Q: The target is dUTP diphosphatase from Succinivibrionaceae: MKVKPLVKDFISPEYKTESAGGMDIYFQEDVTLVAGKDNVVNLGFAAEVPAGHVALLLPRSGAGIKGIGLRNTVGVIDSDYRGEWIAHIVIDEQGDNFAGREIVFKRGERAIQSLIVPVAVETIEIVDELSETARGAGGFGSTK

The starting minibinder is: GEAEVEEYAQRFAAGDDPPFNPKMGRILKADKATLERNLRELEELHERVKNDPDMSPDLLMVLRTIIRATRIKLASM

Predicted starting complex, target first:
């Protein structure tokens, strides 16, 4: 996958092994997340998701924190998206995560895990003519 | 668990509101040949990650839901 860094001293997304399916995405700077709020986290890069695929995103569980997720539940990055990857991280208020509790993550900690999955994408193309096949409009065996 | 995956997959395949993100609805909007090809790729991906202790359990559940929903859709075609 082609990745364009948008920050200095960029920490690149990483597959742990060549055969790994999950891609780790790292915090590019120290961030403070606030429980009960929409925390906007810039991931510091743009990328080219392969055609016919989407990237699925979920936050990594940090330090046993329960209720960590994305505002949209699962992030979806389309293959034609060229903007910065941004995570809207939410931490539900439960257990020790009272409203306004601050949770700090350091630069270089794992922020997001992603899977690249195939999708069925049909491009609508308006044409004057359709290509001829052996079958045509009536099918090959039914043509008279 | 498996019961949760099955519930979400049935809703997803039926064209109800996608359980995770509305953009995921596009995953199942294809012809039979495309869905069969995509299912093979999804199953290969699952084989790589299913026993990985570093894999997010939630992300693995999403993957399993997509696979099951694809199989349900194919069975109806």
């Amino acid at each position: 996958m082609k990745v364009k860094p948008l920050v200095k001293d960029f920490i690149s997304p990483e597959y742990k092994t060549e055969s790994a399916g999950g891609m780790d995405i790292y915090f590019q700077e120290d961030v403070t997340l606030v429980a009960g709020k929409d925390n906007v986290v810039n991931l510091g890069f743009a990328a080219e998701v392969p055609a016919g695929h989407v990237a699925l995103l979920l936050p990594r569980s940090g330090a046993g924190i329960k209720g960590i997720g994305l505002r949209n539940t699962v992030g979806v990055i389309d293959s034609d998206y060229r903007g910065e990857w941004i995570a809207h991280i939410v931490i539900d208020e439960q257990g020790d995560n009272f409203a306004g509790r601050e949770i700090v993550f350091k630069r270089g900690e794992r922020a997001i895990q992603s899977l690249i999955v195939p999708v069925a994408v049909e491009t609508i193309e308006i044409v004057d003519e359709l290509s001829e096949t052996a079958r045509g409009a009536g099918g090959f065996g039914s043509t008279k | 668990g498996e019961a949760e995956v099955e519930e979400y997959a049935q809703r997803f395949a039926a064209g109800d509101d996608p359980p995770f993100n509305p953009k995921m609805g596009r995953i199942l909007k294809a012809d039979k040949a495309t869905l069969e090809r995509n299912l093979r790729e999804l199953e290969e991906l699952h084989e790589r990650v299913k026993n990985d202790p570093d894999m997010s359990p939630d992300l693995l559940m999403v993957l399993r839901t997509i696979i099951r929903a694809t199989r349900i859709k194919l069975a109806s075609m």

A: Every effect described here is computed from a predicted interface, so neither structures nor outcomes are measured.

Q: What comes of changing the binder's asparagine 38 to valine and aspartate 54 to asparagine?

A: The pair is expected to enhance affinity, and this design becomes the reference. Val38 extends a contact with the target's Pro118 to Val119 and Ala120. Asp54 forms salt bridges with target Arg60 and Arg110 but sits near the negative Asp24. Neutral Asn54 hydrogen-bonds to target Asp24 and Arg110, touches Lys16 and keeps the backbone bonds to Arg60 and Gln113. Added packing, relieved repulsion or both may help.

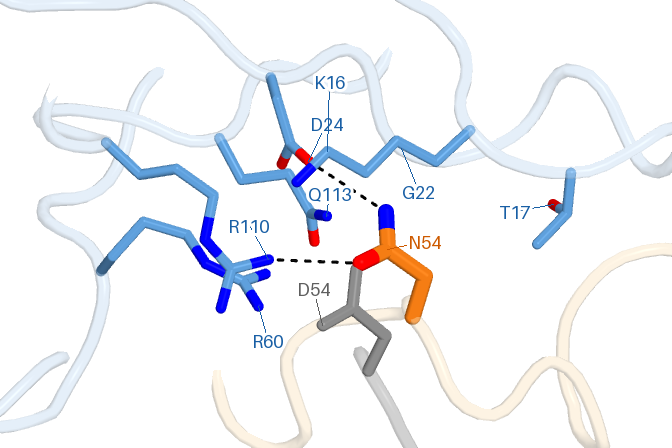
Aspartate 54 to asparagine, with the old side chain gray, the new one orange and target residues, including Asp24, Arg60 and Arg110, blue. Only one of the repeated predictions is pictured each time, with dashes for its possible hydrogen bonds; the text follows the consensus of the predictions, so the two can differ.

Q: And binder glutamate 41 to aspartate?

A: Computed binding goes down sharply. Glu41 rests against the target's Pro118, and with aspartate the binder has no reliable placement. Since the charge is unchanged, side-chain length or aspartate's poorer fit in helices may matter.

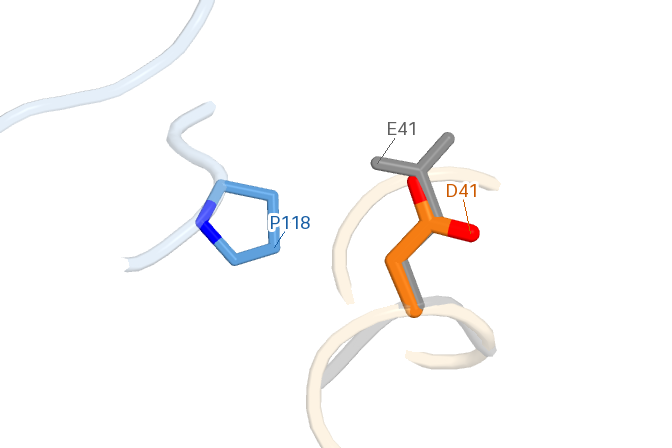
Glutamate 41 to aspartate beside target Pro118, overlaid on the reference pose.

Q: What about arginine 26 to lysine with aspartate 52 to asparagine?

A: This is expected to be a weaker binder. Arg26 makes a salt bridge to target Asp78, which lysine hardly reaches. Asp52 hydrogen-bonds to target Thr17 and Ser19, whereas asparagine holds only Thr17. Either loss could be responsible.

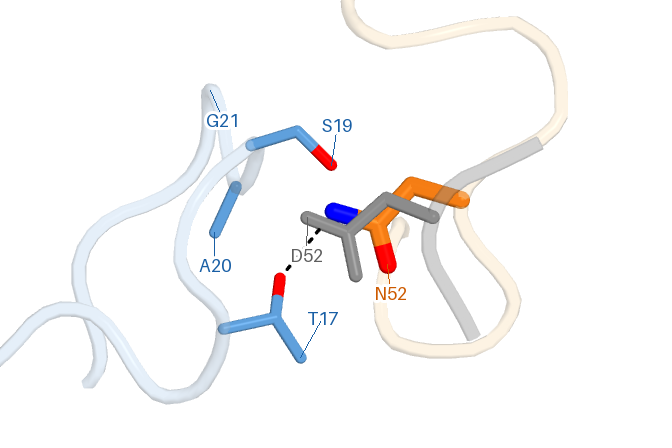
Aspartate 52 to asparagine near target Thr17 and Ser19.

Q: How does glutamate 41 to lysine fare with aspartate 52 to glutamine?

A: Together they are expected to reduce affinity greatly. They reverse a charge beside target Pro118 and remove one beside Thr17 and Ser19, but the complex is too uncertain to describe new contacts.

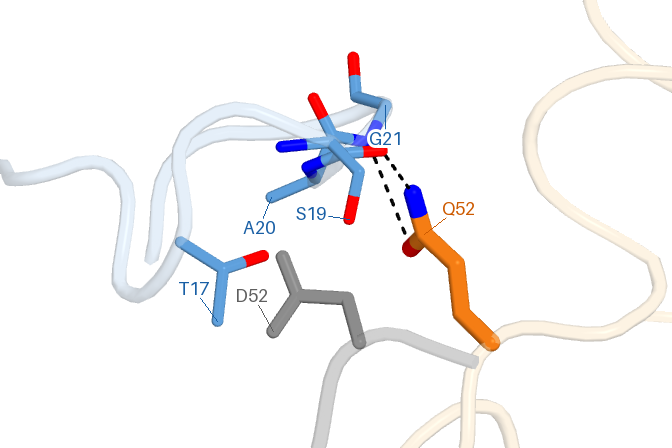
Aspartate 52 to glutamine near target Thr17 and Ser19.

Q: What does leucine 59 to methionine do?

A: Computed binding stays about level, and the reference keeps leucine. Methionine retains the target's Leu58, Ser114 and Leu115 while trading Gln113 for Leu56, so this largely hydrophobic patch seems to accept either side chain.

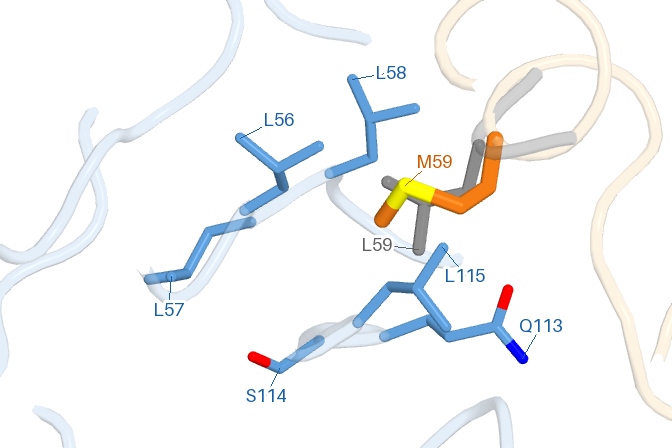
Leucine 59 to methionine near target Leu56, Leu58 and Leu115.

Q: And valine 38 to tryptophan?

A: A much weaker binder is expected. Tryptophan touches the same target residues as valine, Pro118 to Ala120, but binder Thr34 loses target Ala120 and binder Leu45 loses target Val117. Despite new contacts elsewhere, the bulky ring may disturb how its helix sits.

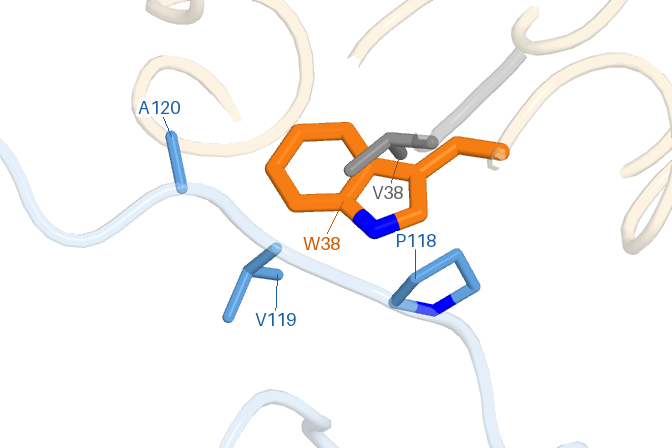
Valine 38 to tryptophan beside target Pro118, Val119 and Ala120.

Q: What happens with leucine 35 to threonine?

A: Computed binding goes down. Leu35 lies against the target's Ala120, while threonine, probably too short, makes no lasting contact with the target.

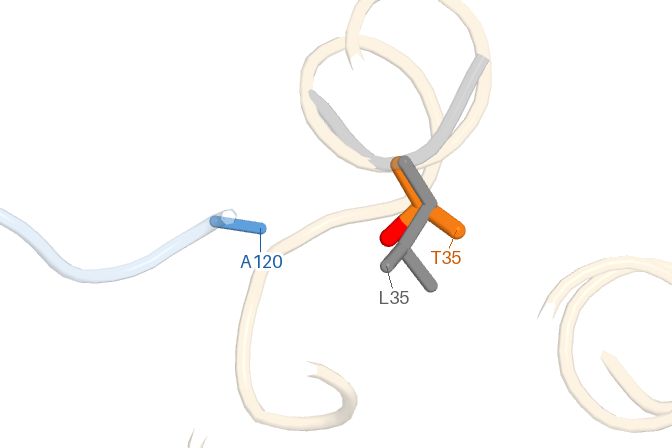
Leucine 35 to threonine near target Ala120.

Q: And asparagine 54 to lysine?

A: This is expected to reduce affinity severely, and no dependable binding arrangement emerges. Asn54 hydrogen-bonds to the target's Asp24 and Arg110. A longer, positive side chain plausibly fits poorly near target Arg60 and Arg110.

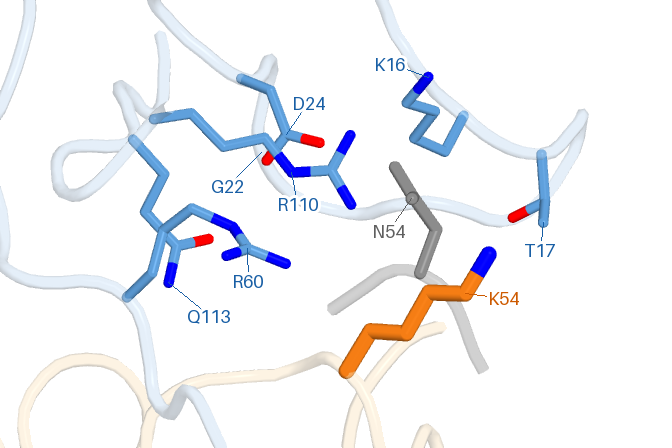
Asparagine 54 to lysine near target Asp24, Arg60 and Arg110.

Q: What about methionine 24 to leucine with alanine 30 to glutamine?

A: Expected affinity is essentially unchanged, so the reference stands. Leu24 keeps target Val76 and adds Leu56, while Gln30 keeps target Ala120 and adds a hydrogen bond to the Val119 backbone. Contacts lost by the binder's Thr34 and Val38 may offset these gains.

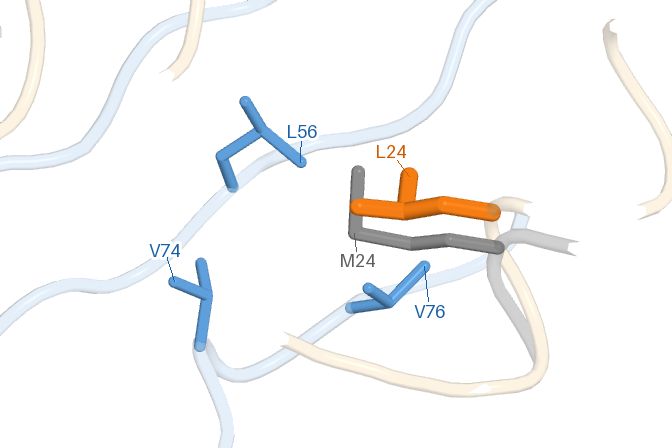
Methionine 24 to leucine near target Leu56, Val74 and Val76.

Q: How about valine 38 to phenylalanine with methionine 55 to valine?

A: Computed binding goes far down, leaving the binder's position uncertain. In the reference, Val38 meets target Pro118 to Ala120 and Met55 meets target Leu115. A ring at 38 may crowd the site, as suspected for tryptophan, though Val55 could contribute.

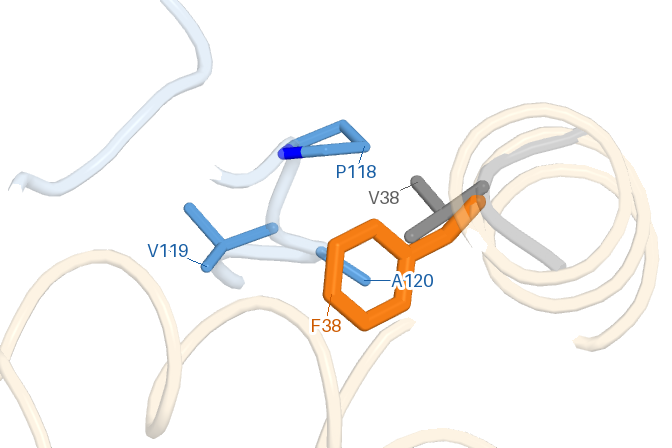
Valine 38 to phenylalanine beside target Pro118, Val119 and Ala120, overlaid on the reference pose.

Q: And aspartate 52 to tryptophan?

A: The design is expected to be a far weaker binder. Hydrogen bonds to the target's Thr17 and Ser19 give way to packing against Lys16, Gly21 and Gly22. The binder shifts, and its Asn54 loses the bonds to target Asp24 and Arg110, suggesting that bulk here disrupts the loop's polar network.

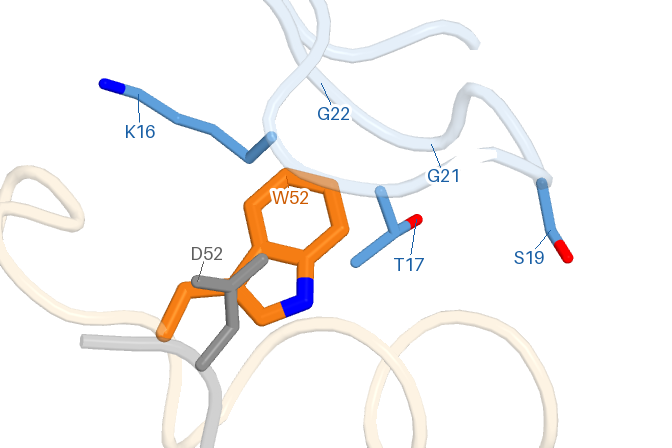
Aspartate 52 to tryptophan near target Lys16, Thr17, Ser19, Gly21 and Gly22.

Q: What follows from methionine 24 to leucine with methionine 55 to leucine?

A: Computed binding goes up, making this the new reference. Leu24 preserves the contact with target Val76, while Leu55 gives up target Leu115 and only grazes Gly21, Gly22 and Gln113. These contacts do not explain the gain, and neither substitution is assessed alone.

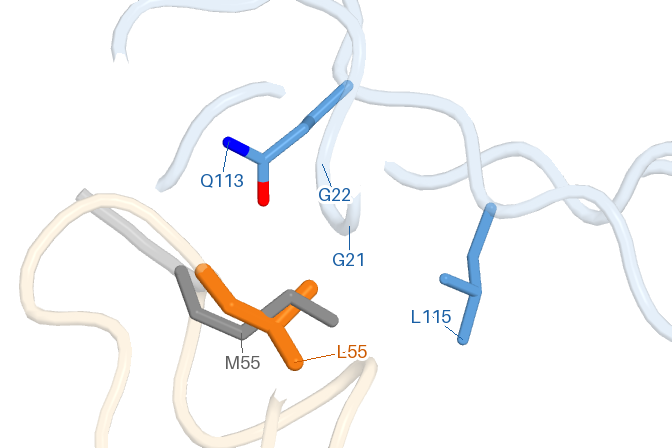
Methionine 55 to leucine near target Gly21, Gly22, Gln113 and Leu115.

Q: And glutamate 41 to tyrosine with leucine 42 to valine?

A: They are expected to reduce affinity markedly, with no trustworthy model of the complex. Both original residues lean on the target's Pro118. An aromatic ring and a shorter, beta-branched side chain may spoil that fit, separately or together.

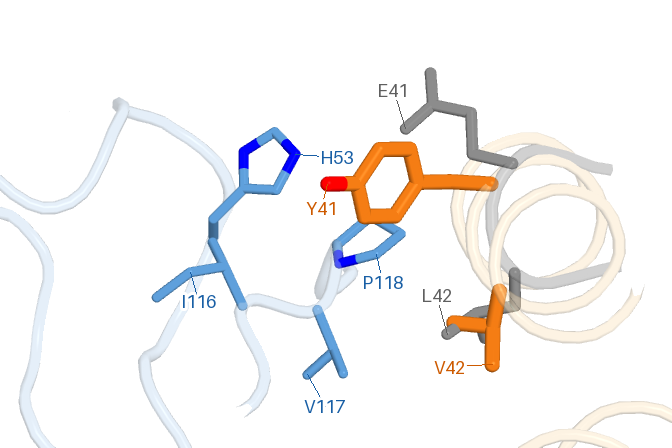
Glutamate 41 to tyrosine and leucine 42 to valine near target His53, Val117 and Pro118, overlaid on the reference pose.

Q: What about threonine 70 to histidine?

A: A stronger binder is expected, and His70 joins the reference. Neither residue touches the target consistently, so the contacts offer no explanation.

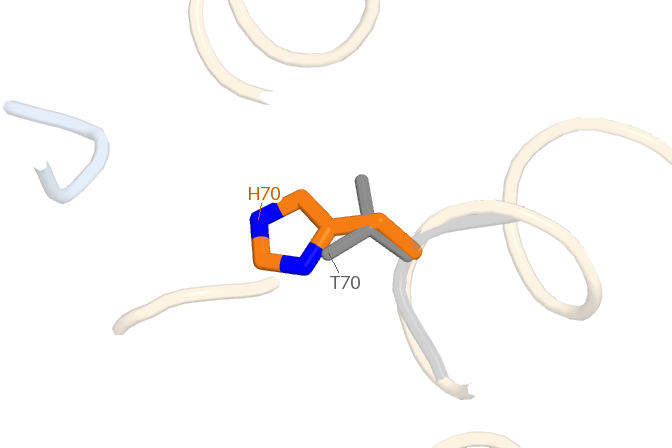
Threonine 70 to histidine, with no target residue close enough to draw.

Q: How does isoleucine 27 to tyrosine do with valine 49 to proline?

A: Computed binding goes down steeply. Tyr27 keeps target Val119 and adds Val54 and a hydrogen bond to Asp78, and Pro49 still touches target Gly21. However, the binder's Arg48 and Asp52 lose their hydrogen bonds to target Ser19. Proline may distort its helix, though tyrosine cannot be excluded as a cause.

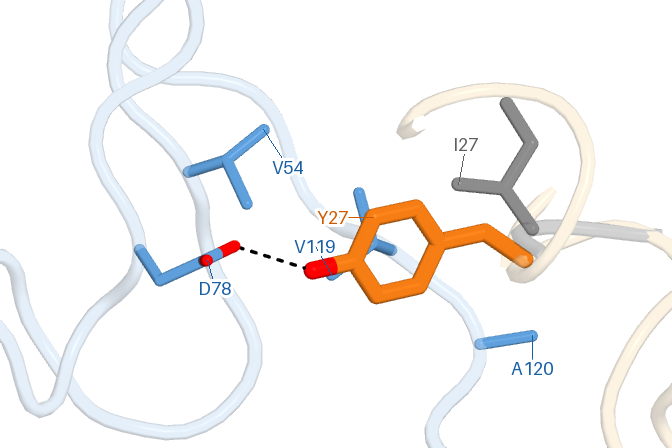
Isoleucine 27 to tyrosine near target Val54, Asp78 and Val119.

Q: And valine 38 to glutamine?

A: It is expected to reduce affinity substantially. Glutamine gains a hydrogen bond to the target's Val119 backbone but loses Ala120, and the binder's Thr34 and Leu45 lose contacts as they do with tryptophan. This site appears to prefer a compact nonpolar residue.

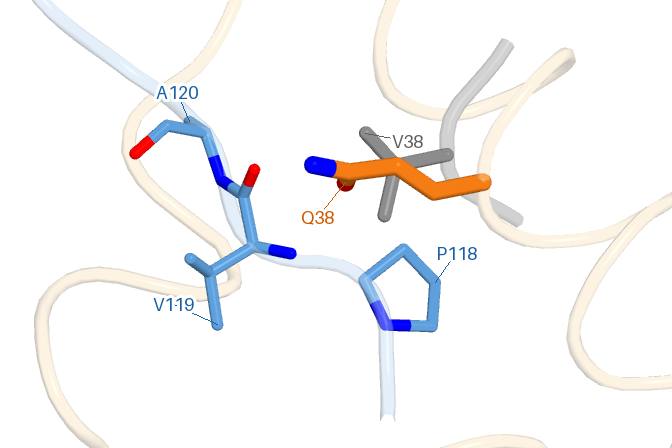
Valine 38 to glutamine beside target Pro118, Val119 and Ala120.

Q: What about leucine 42 to phenylalanine with leucine 59 to asparagine?

A: This is expected to be a much weaker binder, and its placement is unresolved. Phenylalanine may be too large where Leu42 meets target Pro118, or asparagine too polar where Leu59 meets target Leu56, Leu58 and Leu115.

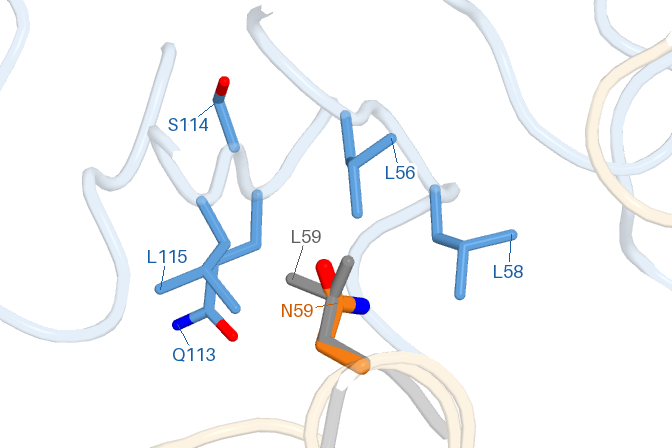
Leucine 59 to asparagine near target Leu56, Leu58 and Leu115, overlaid on the reference pose.

Q: And alanine 30 to methionine with aspartate 58 to lysine?

A: Computed binding goes down. Met30 settles against target Ala120 and Glu122, and Lys58 against target Leu58, where the original residues only brush the surface. The added contact leaves the decline unexplained.

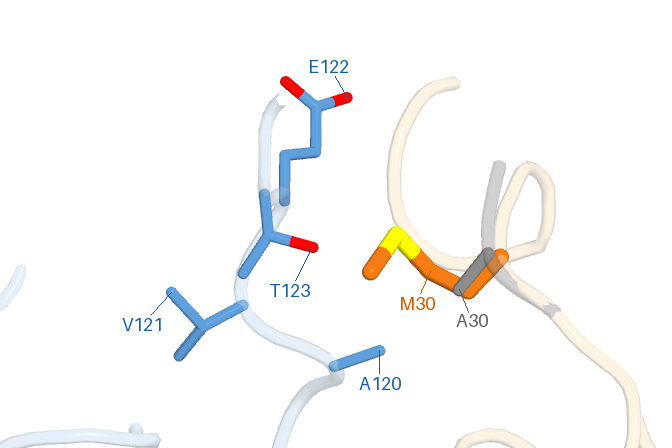
Alanine 30 to methionine near target Ala120 and Glu122.

Q: Which design comes out best overall?

A: The current reference, expected to be a far stronger binder than the start: GEAEVEEYAQRFAAGDDPPFNPKLGRILKADKATLERVLRELEELHERVKNDPNLSPDLLMVLRTIIRAHRIKLASM

It carries methionine 24 to leucine, asparagine 38 to valine, aspartate 54 to asparagine, methionine 55 to leucine and threonine 70 to histidine, and its interface is predicted with confidence.

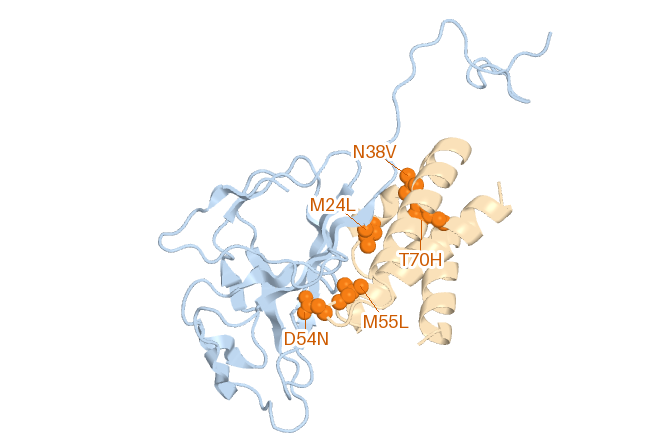
The final complex, with the target pale blue, the binder pale orange and side chains that differ from the start as orange spheres.

Q: What does this target want from a binder?

A: The predictions favor well-fitted nonpolar side chains: compact Val38 against target Pro118 to Ala120, Leu35 reaching target Ala120, and leucine or methionine at binder position 59 against target Leu58 and Leu115. They also favor keeping binder Glu41 and Leu42 beside target Pro118.

The preferred polar contacts are Asp52 with target Thr17 and Ser19, neutral Asn54 among target Asp24, Arg60 and Arg110, and possibly Arg26 with target Asp78. Binder His70 and the Leu24 and Leu55 pair are favored for unclear reasons.

In the binder, the predictions argue against bulk at 38 or 52, glutamine at 38, threonine at 35, aspartate at 41 and lysine at 54. Proline at 49 and asparagine at 59 are also suspect, though each appears only alongside another substitution.